Substitutions in a minibinder against an Acidobacteriota glutamine amidotransferase

The surface this binder covered on the target, a glutamine amidotransferase from Acidobacteriota, had two parts. One was a helix and neighbouring strand near the N-terminus, where nonpolar side chains lay among charged ones. The other was an adjoining group of largely polar loops.

Target sequence: MSKRVGITYRLEGKLVPYAKAVSAAGLEPVPLLPPGPGSLEGLDGLLVSGGSDLNPALYGQSRQPESDDPDDERDRMELALTREALEAGLPLLCICRGMQLLNVALGGDLIQHLSQEGHLARGVDDAHSITPEPDTVLARITGTAPYTVNSRHHQAVRRVGTDLVIAARAPDGIVEALEIPGRRFVVGVQWHPEERVPSHVPDTRLFEAFAREL

The 69-residue minibinder met this surface with two helices, the long loop connecting them and its N-terminal loop.

Starting sequence: QFPLDPEAAETYAAEYERFRRRVRNGEDDGPPRGDDYADAEEQERLLRMWEELFEEYNTPEVQERLRQQ

Predicted structure:
């Protein structure tokens, strides 16, 4: 029987790339729209998808003008489910907003608006490179050679949360991947790998590695 | 192979029809808001992805497996 992965989302159109990427890896994607389920019961893993900005109050900051209006219902659902996945040891893949939420769930914070360019490049498949760090889950999946990724974010990780290690950076130092060593699978990435399956080997391997741990 | 769970399949069908209706009616996602925003070109691309997904769902192999559930 196929393993079941909850996929958090807000907008119908944005669900489908995640659903396709997860299905291509042999998993059954289960959509989780806010306010969502009360638990991860019946699910074998969790994917926290991209989307709008987190409420800055969650990481102790006042909202800056560049931050989106909060989606508190989504923030609440995703924090609760992410914490449950971490406590239960369920495989967890966090993408874009999802990586930032993972960081905040573990006590980190964010840069609410990047002053540099190059990280909000809609429609661009090769926006900038990332370099996987040696001796990380990400490096075992993709190797340590730099490769290019898309980029659709204007916020970024600043203080890294408890238990997280940086698994990749962009050339300007922006954190592009986080993970928790020693877990079955807890990986966050700042780019959108779901848009790059099956055309890009590193991103395809990321979903395959996630699937292997379910 | 997607989706095999009947409840998930119903949810995806509802989400697809809701999205298809929005695109067909020329309704956008509202003002840009992080990655949730999709302009008209991206909405059309996403609709094509939905249609490809349902083509996989409607293959004889998948439909036979769903009948056996």
């Amino acid at each position: 029987m196929s393993k079941r992965v909850g996929i958090t989302y807000r907008l119908e159109g944005k669900l489908v790339p995640y659903a396709k990427a997860v299905s291509a890896a042999g998993l059954e994607p289960v959509p989780l729209l806010p306010p969502g389920p009360g638990s991860l019961e019946g699910l074998d893993g969790l994917l926290v998808s991209g989307g709008s900005d987190l409420n800055p109050a969650l990481y102790g900051q006042s909202r800056q003008p560049e931050s989106d209006d909060p989606d508190d219902e989504r923030d609440r659902m995703e924090l609760a489910l992410t914490r449950e996945a971490l406590e239960a040891g369920l495989p967890l893949l966090c993408i874009c907003r999802g990586m930032q939420l993972l960081n905040v769930a573990l006590g980190g914070d964010l840069i609410q608006h990047l002053s540099q360019e190059g990280h909000l490049a809609r429609g661009v498949d090769d926006a900038h490179s990332i370099t996987p760090e040696p001796d990380t889950v990400l490096a075992r999946i993709t190797g340590t050679a730099p490769y290019t990724v898309n980029s659709r974010h204007h916020q970024a990780v600043r203080r890294v949360g408890t238990d997280l290690v940086i698994a990749a950076r962009a050339p300007d130092g922006i954190v592009e991947a986080l993970e928790i060593p020693g877990r079955r699978f807890v990986v966050g990435v700042q780019w959108h790998p779901e848009e790059r399956v099956p055309s890009h080997v590193p991103d395809t391997r990321l979903f395959e590695a996630f699937a292997r741990e379910l | 192979q997607f989706p095999l769970d009947p409840e998930a399949a119903e949810t995806y069908a509802a989400e697809y029809e809701r999205f298809r209706r929005r695109v067909r009616n020329g309704e956008d996602d509202g003002p840009p808001r992080g990655d949730d925003y999709a302009d008209a070109e991206e909405q059309e691309r996403l609709l094509r992805m939905w249609e490809e997904l349902f083509e996989e769902y409607n293959t004889p192999e998948v439909q036979e497996r769903l009948r056996q559930q």

Structures and outcomes alike were computed rather than measured, so read every effect on binding as a prediction. Each round was compared with the best design up to that point, which I call the template. All substitutions were in the binder.

Round 1 combined p.Phe19His and p.Arg33Asp, and predicted affinity went sharply down. Phe19, in the first helix, had rested against target Glu12 and Gly13. Arg33, in the connecting loop, had touched target Ser52 and Asp68 and hydrogen bonded to the backbone of target Asp69 and Pro70. The variant could not be placed reliably on the target. An aspartate near target Asp68 may have been repelled, but that cannot be separated from the effect of making position 19 more polar.

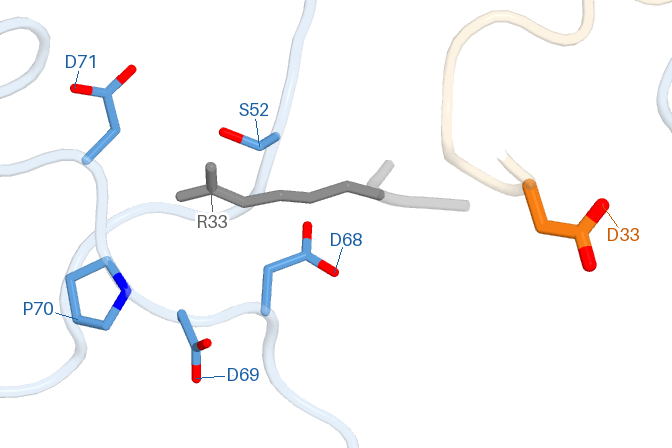
The p.Arg33Asp site with target Ser52, Asp68, Asp69 and Pro70, showing the old side chain in gray, the new one in orange and target residues in blue. Here and below, any dashes link polar atoms that lie close in one sampled model; only those that persist from model to model count as bonds in the text.

In round 2, once p.Gly34His and p.Tyr37Glu were in the sequence, expected affinity was far lower. Both loop residues had hydrogen bonded through their backbones, Gly34 to target Asp68 and Arg122, and Tyr37 to target Lys14. No dependable model of the new complex emerged. Glycine allows backbone angles that other residues resist, so a distorted loop is plausible, though either substitution could have been responsible.

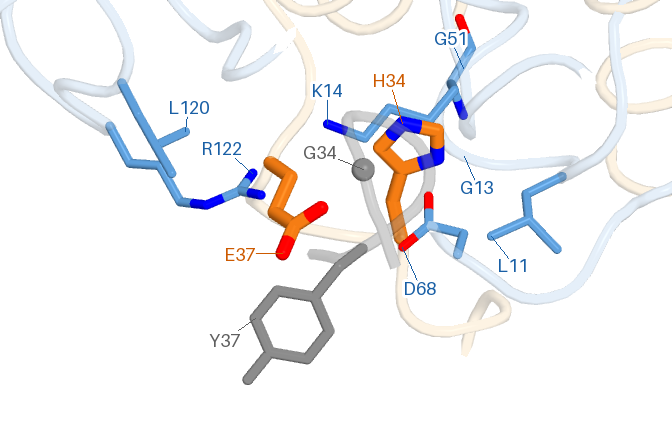
The p.Gly34His and p.Tyr37Glu sites with target Lys14, Asp68 and Arg122.

In round 3, p.Tyr12Ile and p.Glu15Gln, when placed in the template, shifted modelled binding unfavorably. From the first helix, Tyr12 had lain against target Leu15, Ala19, Pro29 and Pro31 and hydrogen bonded to the backbone of that Pro29. Glu15 had hydrogen bonded to target Tyr9 while sitting near the like charge of target Glu12. The new contacts were uncertain. Isoleucine lacks the reach and hydroxyl of tyrosine, which could explain the loss, but it was not tested alone.

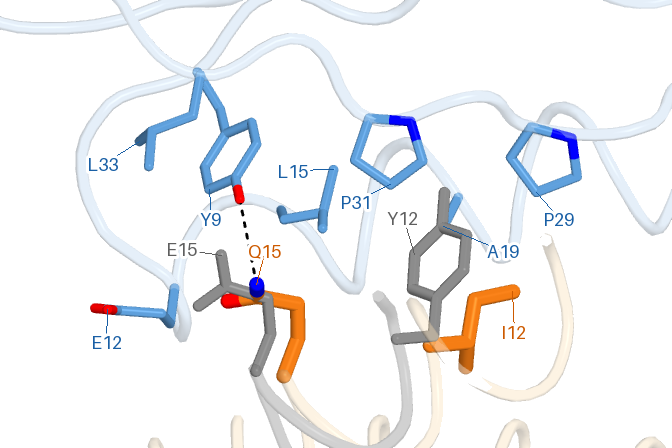
The p.Tyr12Ile and p.Glu15Gln sites with target Tyr9, Glu12, Leu15, Ala19, Pro29 and Pro31.

Introduced in round 4, p.Arg33His produced a gain in predicted binding. Where arginine had engaged target Ser52 and Asp68 through Pro70, histidine lay against target Glu66 and His154 and hydrogen bonded to the Glu66 backbone. Nearby, binder Pro31 met target Asp68, the backbone of binder Pro32 bonded to target Arg122, and binder Asp35 reached target Gly50, although binder Asp36 lost its bond to target Ser52. The benefit may have come from this reseating of the loop more than from histidine itself. The variant became the template.

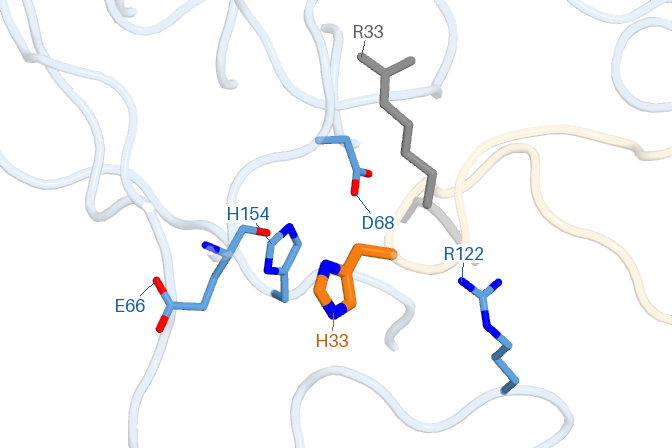
The p.Arg33His site with target Glu66, Asp68, Arg122 and His154.

For the p.Glu42Tyr variant of round 5, the interface was predicted to bind far worse. Glu42, in the second helix, had sat near target Glu195, so removing its charge might have looked helpful. That contact did not explain the result, and the variant gave no trustworthy pose. Glu42 had paired with target Lys14 in the starting design, so perhaps the site suited an acid better than a bulky ring.

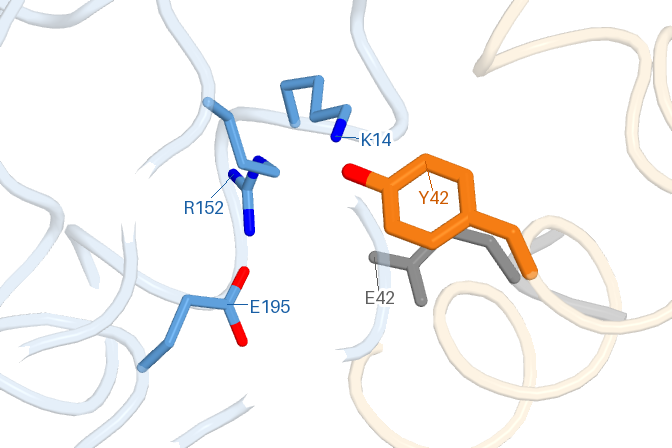
The p.Glu42Tyr site with target Lys14, Arg152 and Glu195.

Round 6 checked p.Arg22Pro with p.His33Arg, and computed affinity fell steeply. Arg22 had formed a salt bridge with target Glu12, while His33 had held target Glu66 and His154. Neither replacement could be located with confidence. Proline cannot make that bridge and tends to break helices, making it a reasonable suspect within the first helix, though the pair left this unproven.

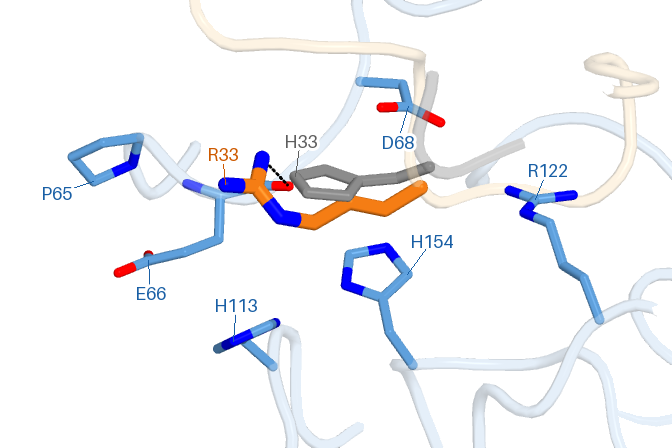
The p.His33Arg site with target Glu66, Asp68, Arg122 and His154.

With p.His33Asp and p.Tyr37Arg in the sequence in round 7, predicted affinity was much lower. His33 had contacted target Glu66 and His154, and Tyr37 had leaned on target Arg122. The new binding arrangement was unresolved, but each substitution would have put a charge beside a like one on the target, so repulsion could have acted at either site.

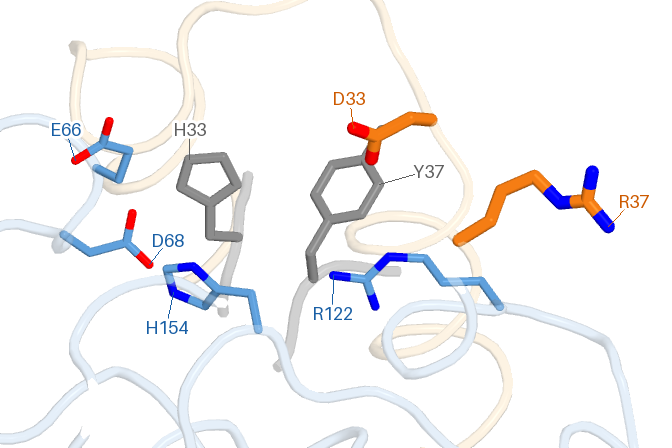
The p.His33Asp and p.Tyr37Arg sites with target Glu66, Asp68, Arg122 and His154.

Placed in the template in round 8, p.Asp29Glu and p.His33Arg shifted predicted binding favorably. In the connecting loop, Asp29 had packed against target Leu11, which Glu29 only grazed. Arg33 kept the histidine's contacts with target Glu66 and His154, suggesting that either side chain could fill this spot. Binder Tyr12, Gly34 and Asp35 each lost a hydrogen bond, so the contacts did not account for the improvement. Both substitutions were carried forward.

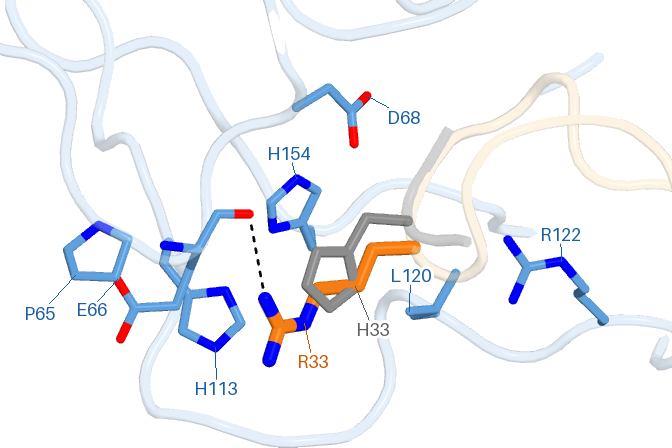
The p.His33Arg site with target Glu66, His113, Leu120, Arg122 and His154.

Introduced alone in round 9, p.Asp5Ala produced a large loss in modelled binding. Asp5, in the N-terminal loop, had made a salt bridge with target Arg4 and engaged target Glu28 through packing and a backbone hydrogen bond. There was no reliable pose for the variant. Alanine cannot form the bridge, which may have left this end of the binder poorly anchored in this template.

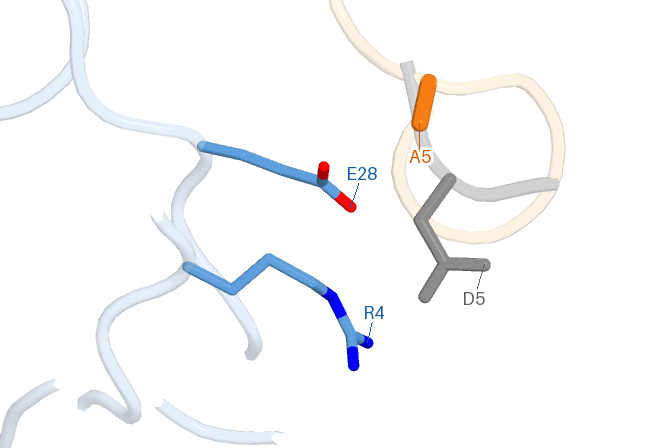
The p.Asp5Ala site with target Arg4 and Glu28.

For the round 10 variant, carrying p.Asp5Ala, p.Ala8Thr and p.Asp28Pro, the interface was expected to bind better. Ala5 retained only the backbone bond to target Glu28. In the first helix, Ala8 had just brushed target Pro29, Val30 and Pro31, whereas Thr8 hydrogen bonded to target Glu28. Binder position 28, in the connecting loop, made no lasting contact before or after. Binder Tyr12 regained its bond to target Pro29, and target Lys14 exchanged a bond to the backbone of binder Asp35 for a salt bridge with binder Glu42. The threonine hydroxyl or a loop stiffened by proline may have offset the missing aspartate at position 5. All three substitutions were kept.

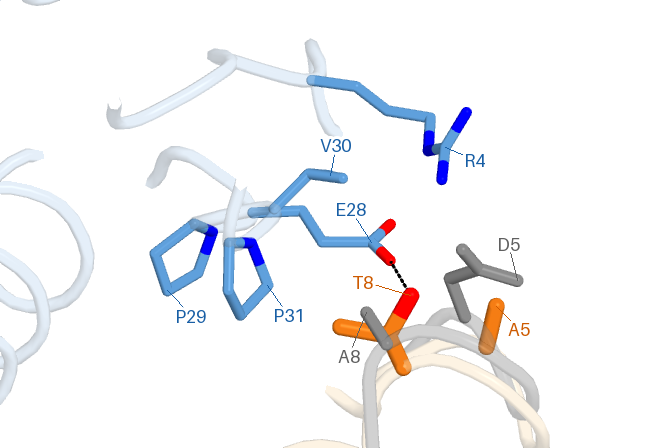
The p.Ala8Thr and p.Asp5Ala sites with target Arg4, Glu28, Pro29, Val30 and Pro31.

Round 11 tested p.Glu15Lys, and predicted affinity dropped a long way. Glu15 had hydrogen bonded to target Tyr9 and packed against both it and target Glu12. Lysine might have been expected to pair with that acid, but no credible complex was obtained, and the old contacts did not settle why. Possibly another positive charge was unwelcome on a helix face already carrying binder Arg18 and Arg22.

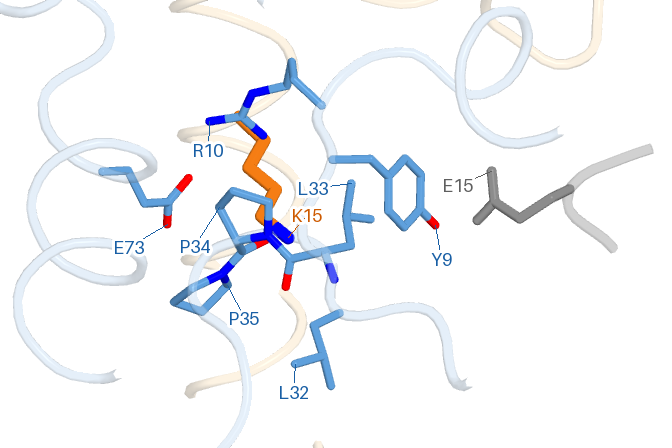
The p.Glu15Lys site with target Tyr9, Arg10, Leu33 and Glu73.

Once p.Phe2Met and p.Leu46Gln were present in round 12, computed affinity was far lower. Phe2, in the N-terminal loop, had covered target Ser2, Gly26, Leu27 and Glu28. Leu46, in the second helix, had fitted against Gly13, Lys14 and Pro17 of the target helix. The variant's placement was uncertain. A polar amide probably suited the leucine's niche poorly, although the two effects were not separated.

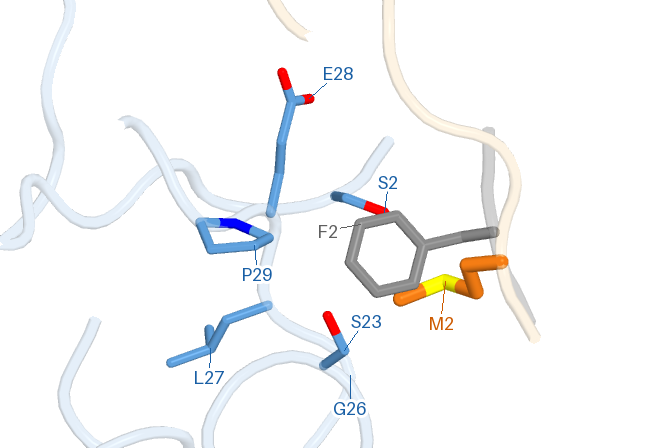
The p.Phe2Met site with target Ser2, Gly26, Leu27 and Glu28.

In round 13, p.Pro3Arg and p.Asn58Gly moved predicted binding in a favorable direction. Neither loop position had been in steady contact with the target. Afterwards Arg3 only skimmed target Glu28, and Gly58 still made no stable contact. Binder Thr8 gained packing against target Glu28 and Pro29, as did binder Leu53 against target Ala19, while binder Pro31, Pro32 and Asp35 each lost an interaction. The effect was presumably indirect and could not be assigned to either substitution. Both entered the template.

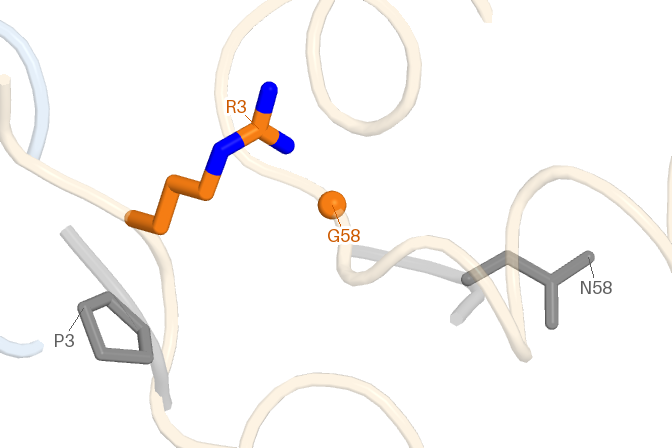
The p.Pro3Arg and p.Asn58Gly sites, with no target residue near enough to be drawn.

Introduced into that template in round 14, p.Glu15Ile produced a gain in computed binding. Glutamate had hydrogen bonded to target Tyr9 at the price of lying near target Glu12. Isoleucine gave up the bond and nestled against target Glu12, Leu15 and Pro31, and the connecting loop recovered the interactions lost in round 13. Taken with the lysine result, this suggested that the site rewarded nonpolar packing over a charge of either sign. Ile15 was carried forward.

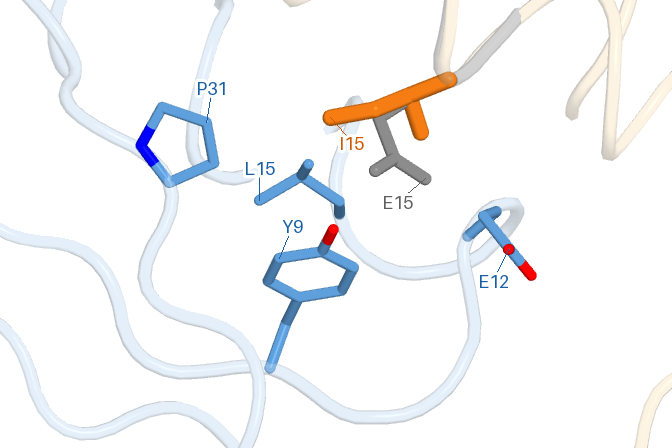
The p.Glu15Ile site with target Tyr9, Glu12, Leu15 and Pro31.

For the p.Phe2Ser variant of round 15, the interface was predicted to bind about the same. The ring had touched target Ser2, Ser23 and Gly26 through Glu28, while serine held on to none of them. Elsewhere, the backbone of binder Tyr37 gained a bond to target Lys14, and binder Pro31 left target Asp68. Packing so close to the chain's end apparently contributed little. The template kept Phe2.

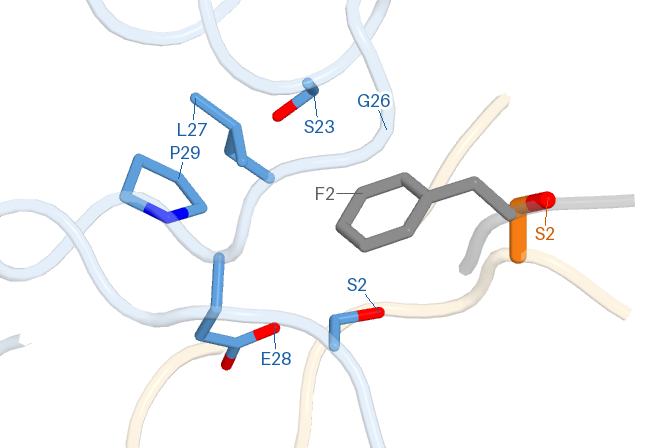
The p.Phe2Ser site with target Ser2, Ser23, Gly26, Leu27 and Glu28.

Round 16 checked p.Thr8Phe, and modelled affinity went down. Threonine had packed against and hydrogen bonded to target Glu28, whereas phenylalanine lay on target Arg4 and Val30. Further along the helix, binder Thr11 lost contact with target Pro31, and binder Phe19 with target Glu12. Besides removing a hydrogen bond, the ring may have nudged the helix out of position. Thr8 stayed.

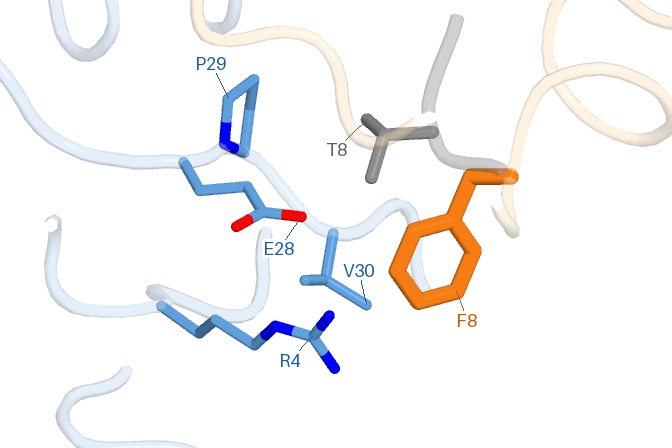
The p.Thr8Phe site with target Arg4, Glu28, Pro29 and Val30.

Once p.Asp35Gln was in the sequence in round 17, expected affinity was essentially unchanged. Asp35, in the connecting loop, had formed a salt bridge with target Arg152, touched target Cys96, and hydrogen bonded to target His192 and the Gly51 backbone. Gln35 instead rested on target His154 and bonded through its backbone to target Asp68. Binder Glu29 picked up target Leu11, Glu12 and Gly13, while binder Pro31, Pro32 and Tyr37 lost contacts. The loop seemed to trade one set of interactions for a comparable one, and the template kept Asp35.

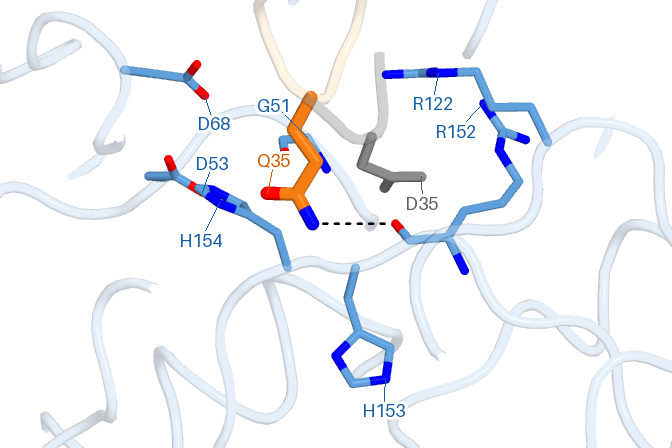
The p.Asp35Gln site with target Gly51, Asp68, Arg152 and His154.

The best design overall was the round 14 variant, which had a confidently modelled interface and was predicted to bind far better than the start. It carried p.Pro3Arg, p.Asp5Ala, p.Ala8Thr, p.Glu15Ile, p.Asp28Pro, p.Asp29Glu and p.Asn58Gly, with position 33 back at arginine.

Final sequence: QFRLAPETAETYAAIYERFRRRVRNGEPEGPPRGDDYADAEEQERLLRMWEELFEEYGTPEVQERLRQQ

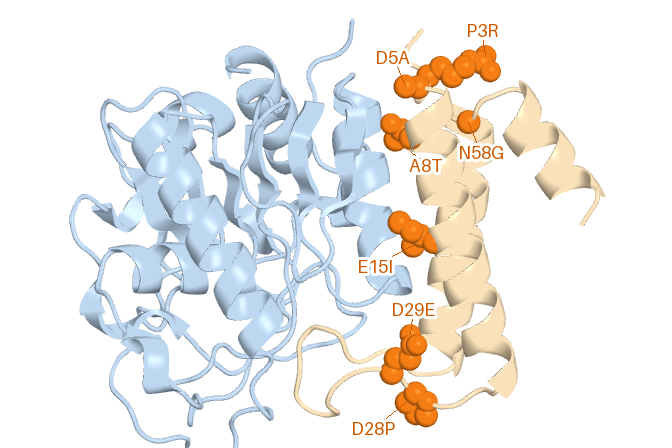
The whole final complex, with the target in pale blue, the binder in pale orange and side chains that differ from the start as orange spheres.

Against the target's helix and strand, the predictions favored a nonpolar core with a polar rim. Binder Tyr12 and Ile15 covered the patch around target Leu15 and Pro31, while binder Phe19, Leu46, Met49, Trp50 and Leu53 lined the target helix. Of these, only position 15 was varied alone. At the rim, the models favored a small hydrogen bonding residue at binder position 8, facing target Glu28, and an acid at 42, facing target Lys14. The final interface also paired binder Arg18 and Arg22 with target Glu12, binder Arg45 with target Glu195, and binder Glu52 with target Lys20. Against the target's loops, the favored designs had histidine or arginine at binder position 33 and retained Gly34 and Tyr37. Positions 2 and 35 tolerated serine and glutamine, respectively, despite looking well connected.

The clearest things to avoid in the binder, by these predictions, were lysine at 15, an aromatic ring at 8 or 42, and removal of Asp5 without accompanying changes. On the weaker evidence of paired substitutions, the models also disfavored aspartate at 33, proline at 22, a charge at 37, a larger residue at 34, and smaller or more polar residues at core positions 12, 19 and 46.